Student: An aspartate on a target helix, paired with arginines from the binder, marks this site. The target is a glutaredoxin domain-containing protein from unclassified Caudoviricetes, and its partner is a 92-residue minibinder.

Target: MSSEQFFIVYTKPKCPYCTLAVDLLNEHGKIFDVVDLLQDQKSMSYIKGRGCTTVPQVFTATQVGRHLQRKELIGGHADLVKYFKKKN

Starting binder: SLEDKAIILKLLRLYVKAIWLYQAGVISLQSVNIIVKSHVRVQARKSAIVRRNKKRIVRAYNRFYEILKERGIDLDKLSPKELEALEKEAMQ

Modelled complex:
Amino acid sequence: MSSEQFFIVYTKPKCPYCTLAVDLLNEHGKIFDVVDLLQDQKSMSYIKGRGCTTVPQVFTATQVGRHLQRKELIGGHADLVKYFKKKN
Amino acid sequence: SLEDKAIILKLLRLYVKAIWLYQAGVISLQSVNIIVKSHVRVQARKSAIVRRNKKRIVRAYNRFYEILKERGIDLDKLSPKELEALEKEAMQ
């Protein structure tokens, strides 16, 4: 198992751009955790505290023990597209 | 065909990695299910082989997970040879 880059995707129900972001991560063979903000108040508070008003919000992540820790905010779907272009 | 089996096994191995991360507590089971659903959808758009084998791929994933549950298997404790054997069993 290589040291692949992990991701966390913050979502809400009925979110087409969230689906596009997930599909893009899968197109690049990435593993990620999906967090529904309506079902996770800690995550909702964090995202609001960051000043983010839209979904999806995608972070790179690293495994720390038995959880993923957010590393870098990429942004929304368009930002994720740019991220993968820079990666190659 | 051999090509179909190779593609099914390739996809199963990706999903096994996701299950491993779930057992380790890194991602939720819900996320594994989203990954599998999305990945099959994405691959079926790009590959006639995947499209015609969607049921076999999903069945292999479900069987692999069932084997783990029924036998109480921790993926961290399997040798590579044992893992390969389970993957092949799930594909039957």

Tutor: Every structure and outcome here is inferred from a computational prediction, not measured. Each mutant builds on the best design so far, the incumbent, and only improvements carry forward.

Student: Say what valine 42 to arginine does to the interaction.

Tutor: It greatly loosens the predicted interaction. Val42, on the binder's second helix, rests against target Asp23 and Glu27. Arginine keeps Glu27 and hydrogen-bonds to target Asn26's backbone, but leaves Asp23, while binder His39 loses Asn26. Despite the nearby acids, a compact side chain may fit better.

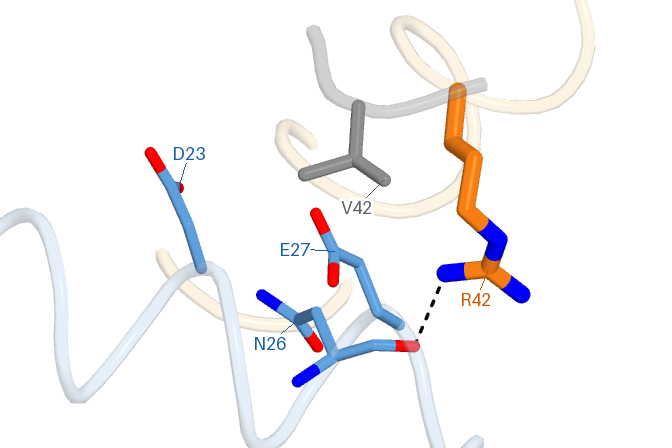
Valine 42 to arginine, old side chain gray and new orange, with target Asp23, Asn26 and Glu27 in blue. Dashes in these pictures mark polar contacts in a single prediction; only those that persist from model to model count as bonds in the text.

Student: Tighter or looser after isoleucine 27 to glutamate and histidine 39 to leucine?

Tutor: Looser, in the model. Binder loop residue 27 loses target Asp33, perhaps through charge repulsion, while Leu39 still meets target Asn26. The binder shifts, its Leu21 and Val26 losing their packing. Neither substitution is isolated.

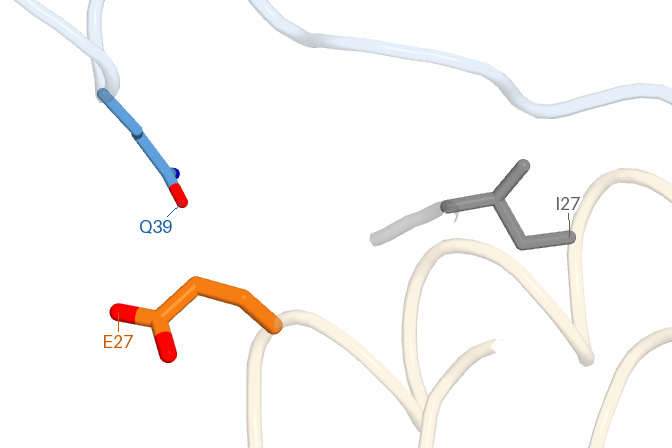
Isoleucine 27 to glutamate near target Gln39, with the old binder laid onto the new pose.

Student: Is the binder improved by isoleucine 35 to asparagine and serine 38 to threonine?

Tutor: It is predicted to be, and this becomes the incumbent. Both sit on the second helix. Asn35 keeps isoleucine's contact with target Phe32, adds neighboring Ile31, and hydrogen-bonds to Phe32's backbone, as an amide can at a strand edge. Thr38 trades serine's hydrogen bonds for packing against target Val22, Asp23, Asn26 and Phe32. Either substitution could be responsible.

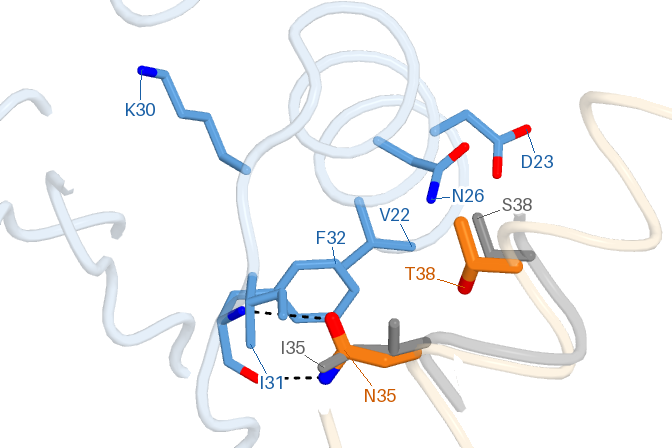
Isoleucine 35 to asparagine and serine 38 to threonine, with target Val22, Asp23, Asn26, Ile31 and Phe32.

Student: Consider asparagine 35 to tyrosine with threonine 38 to lysine. Does that raise, lower or preserve binding?

Tutor: It lowers predicted binding sharply. The model cannot place the binder reliably. Both side chains grow, so crowding around target Phe32 is plausible.

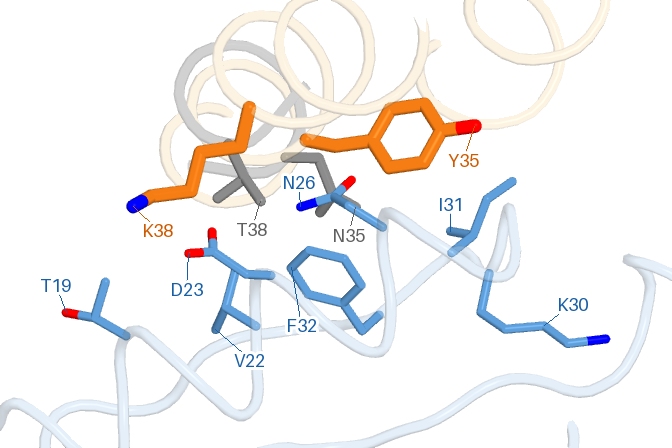
Asparagine 35 to tyrosine and threonine 38 to lysine, with target Val22, Asn26 and Phe32.

Student: Do isoleucine 34 to phenylalanine and asparagine 35 to phenylalanine hold the target more firmly than the incumbent does?

Tutor: No, far less firmly by prediction, again without a trustworthy arrangement. Binder Ile34 normally lies against target Phe32 and Val34. The rings may be too bulky, and phenylalanine cannot supply asparagine's side-chain hydrogen bond.

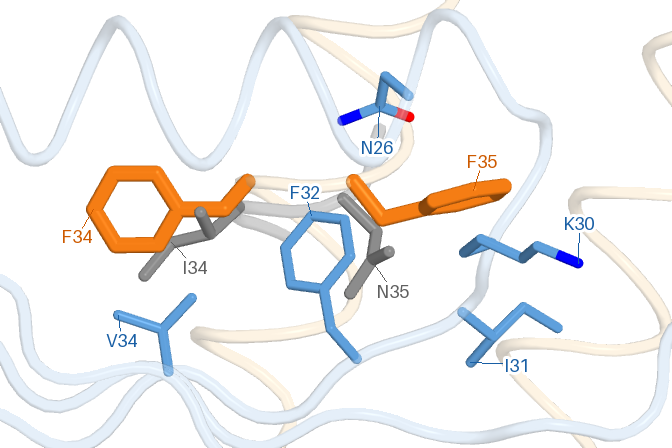
Isoleucine 34 and asparagine 35 to phenylalanine, with target Ile31, Phe32 and Val34.

Student: What do alanine 24 to lysine and asparagine 35 to methionine do to the interaction?

Tutor: They loosen it greatly in the model. Met35 retains packing but loses the bond to target Phe32's backbone, and binder Ile34 and Thr38 leave that residue. Lys24, on the first helix, only grazes target Arg66, much as alanine does.

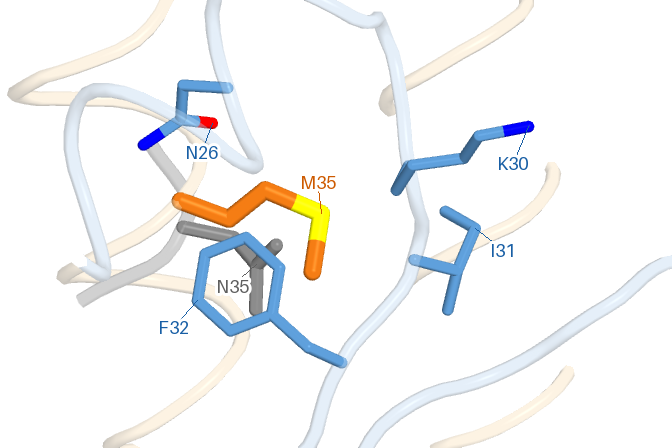
Asparagine 35 to methionine, with target Asn26, Ile31 and Phe32.

Student: Tighter or looser after arginine 41 to lysine?

Tutor: Looser, as computed. This second-helix arginine forms a salt bridge with target Asp23, whereas lysine finds no lasting partner. Charge alone seems insufficient; arginine's reach and broad tip probably matter.

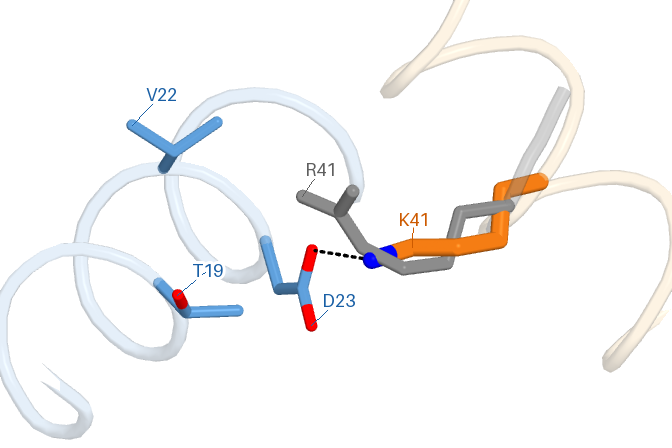
Arginine 41 to lysine, with target Thr19, Val22 and Asp23.

Student: Does alanine 24 to leucine improve the binder?

Tutor: It appears not; predicted binding is far worse. Leu24 gains a hydrogen bond from its backbone to target Arg66, but binder Ser28 loses target Asp33, and binder Ile34 and Thr38 lose target Phe32. The larger residue may unsettle the wider fit.

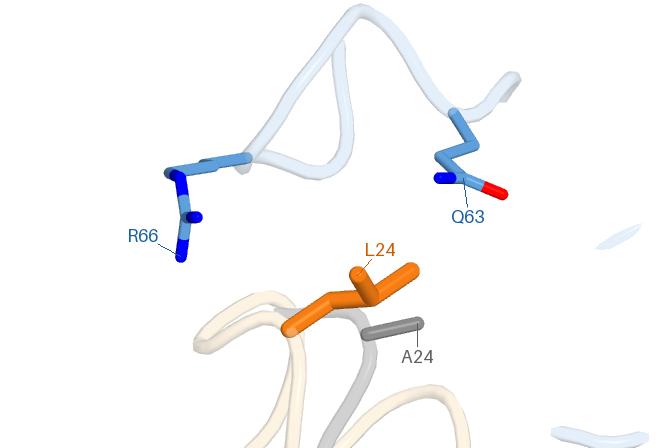
Alanine 24 to leucine, with target Gln63 and Arg66.

Student: Consider valine 26 to alanine with asparagine 35 to isoleucine. Is binding raised, lowered or preserved?

Tutor: Lowered, the model says. In the binder's loop, Ala26 exchanges target Phe6 and Gln63 for His67 and a backbone bond with Arg66. Ile35 still touches target Phe32 but cannot bond to it as asparagine does, which may be the cost.

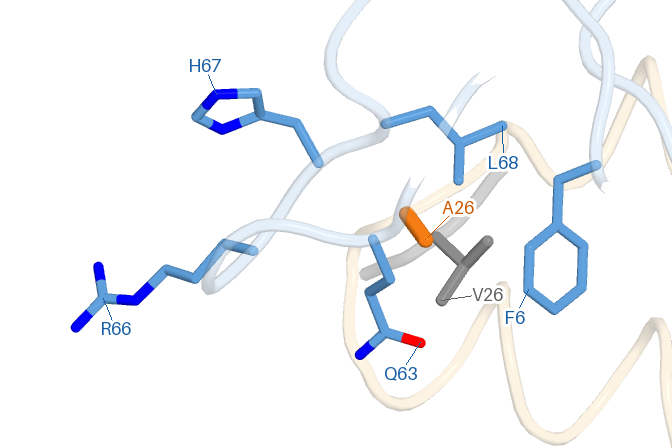
Valine 26 to alanine, with target Phe6, Gln63, Arg66, His67 and Leu68.

Student: I wonder whether tyrosine 15 to phenylalanine with alanine 24 to leucine holds the target more firmly.

Tutor: Yes, more firmly by prediction, and both join the incumbent. Leu24 merely brushes target Gln63 and Arg66, and first-helix position 15 has no stable target contact either way. Since Leu24 alone fares badly, Phe15 makes the difference in this pairing, though the contacts don't show why.

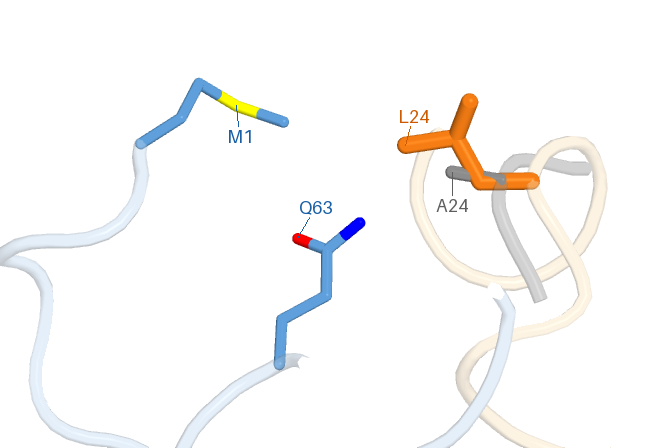
Alanine 24 to leucine, with target Met1 and Gln63.

Student: Say what leucine 24 to lysine and asparagine 35 to methionine do.

Tutor: They greatly loosen the modelled interaction. Lys24's backbone bonds to target Arg66, but Met35 forfeits the bond to target Phe32, and binder Ile34 and Thr38 again come away from that residue.

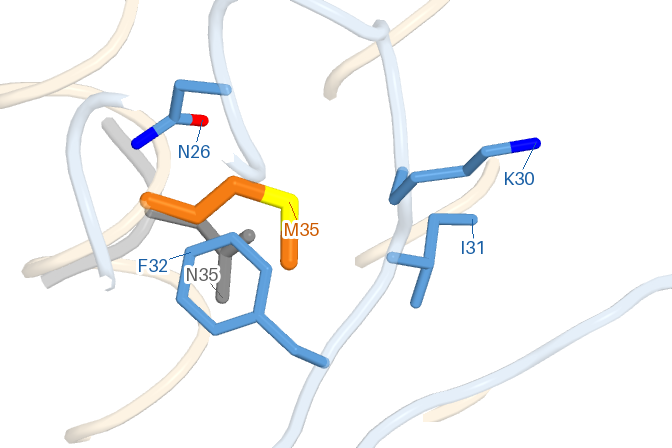
Asparagine 35 to methionine, with target Lys30, Ile31 and Phe32.

Student: Tighter or looser after asparagine 35 to alanine and glutamate 66 to asparagine?

Tutor: Much looser in the prediction, with no dependable placement. Binder Glu66, on the third helix, has no steady target partner, so I suspect the missing amide at 35, though it isn't isolated.

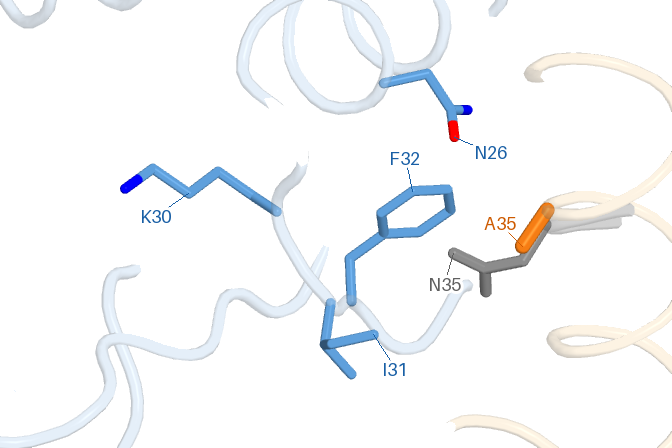
Asparagine 35 to alanine, with target Asn26, Ile31 and Phe32.

Student: Is the binder improved by valine 26 to leucine and asparagine 35 to glutamine?

Tutor: Apparently not; computed binding worsens greatly. Leu26 adds target Arg66 and His67, and Gln35 keeps the bond to target Phe32, yet binder Ile34 and Thr38 lose Phe32. The bond alone isn't enough; either longer side chain might disturb the spacing.

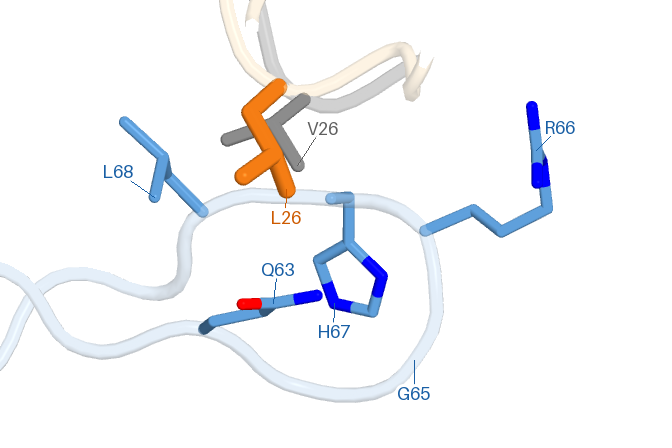
Valine 26 to leucine, with target Gln63, Arg66, His67 and Leu68.

Student: Consider leucine 24 to aspartate with isoleucine 34 to glycine. Does binding rise, fall or hold?

Tutor: Predicted binding falls steeply, and the binder's position becomes uncertain. Glycine removes the side chain that meets target Phe32 and Val34 and may weaken the helix. Aspartate's share is unknown.

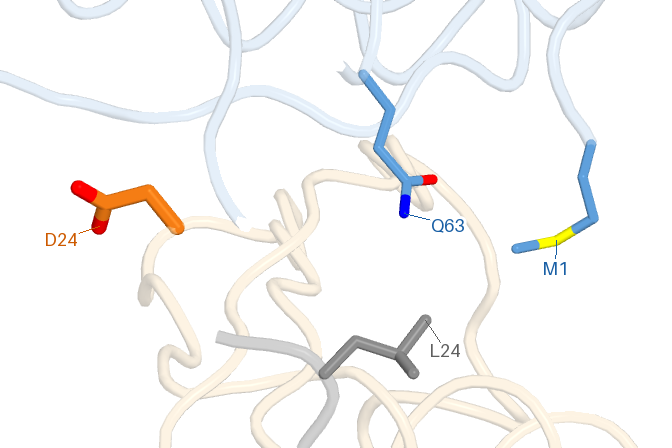
Leucine 24 to aspartate near target Met1 and Gln63, with the mutant laid onto the earlier pose.

Student: Does valine 26 to alanine alone leave the target more firmly bound?

Tutor: Yes, in the model, making a new incumbent. Ala26 touches target His67 instead of Gln63 and Leu68, and binder Leu14 and Ala18 replace Lys17 and Leu21 against target Ile31. A smaller loop residue may let the first helix resettle. That points to Ile35 in the earlier pairing, although the background differs.

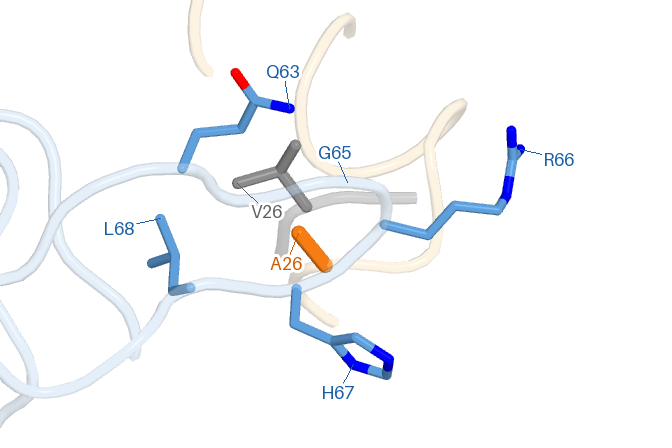
Valine 26 to alanine, with target Gln63, His67 and Leu68.

Student: What do leucine 14 to phenylalanine and arginine 45 to isoleucine do to the interaction?

Tutor: They are predicted to loosen it greatly. Phe14 keeps target Ile31 but loses Gly29, while Ile45, on the second helix, gives up the salt bridge to target Asp23. Either loss could matter.

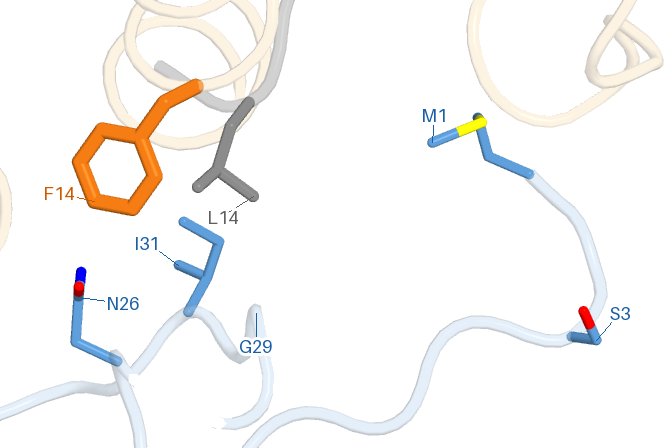
Leucine 14 to phenylalanine, with target Gly29 and Ile31.

Student: Tighter or looser after lysine 10 to tryptophan?

Tutor: Neither, really; predicted binding is about the same, so the incumbent stays. Neither side chain at this first-helix position steadily engages the target.

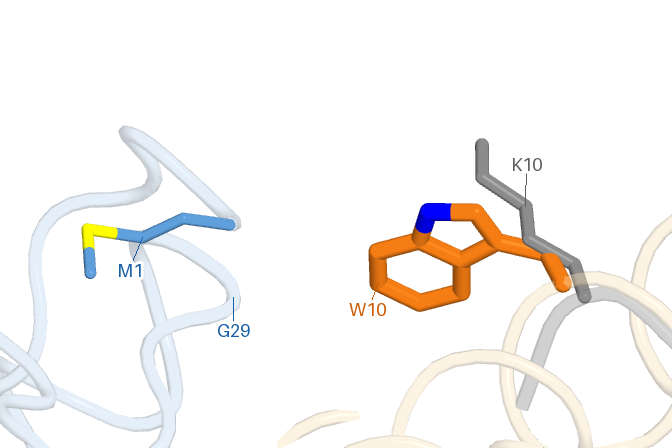
Lysine 10 to tryptophan, with target Met1 and Gly29.

Student: Which design is best overall?

Tutor: The one carrying Phe15, Leu24, Ala26, Asn35 and Thr38, predicted to bind far better than the start, with a confidently modelled interface: SLEDKAIILKLLRLFVKAIWLYQLGAISLQSVNINVKTHVRVQARKSAIVRRNKKRIVRAYNRFYEILKERGIDLDKLSPKELEALEKEAMQ

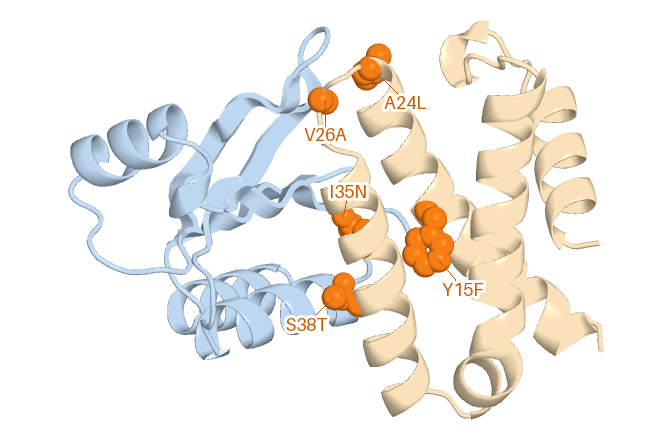
The final complex, target pale blue and binder pale orange, with side chains that differ from the start as orange spheres.

Student: So what does this target want from a binder?

Tutor: The predictions favor a second helix with hydrophobic Ile34 against target Val34, Asn35's short amide at target Phe32's backbone, and compact Thr38 and Val42 against the target's helix. Binder His39 bonds to target Asn26, Ser31 to target Asp33, and Arg41 and Arg45 pair with target Asp23. They also favor a small loop residue at binder position 26, nonpolar first-helix packing on target Ile31, and Leu24 only alongside Phe15.

They disfavor lysine at 41 and arginine at 42. Every mutant replacing binder Asn35, Ile34 or Arg45 also fares worse, though each carries a second substitution, so those positions look safest left alone.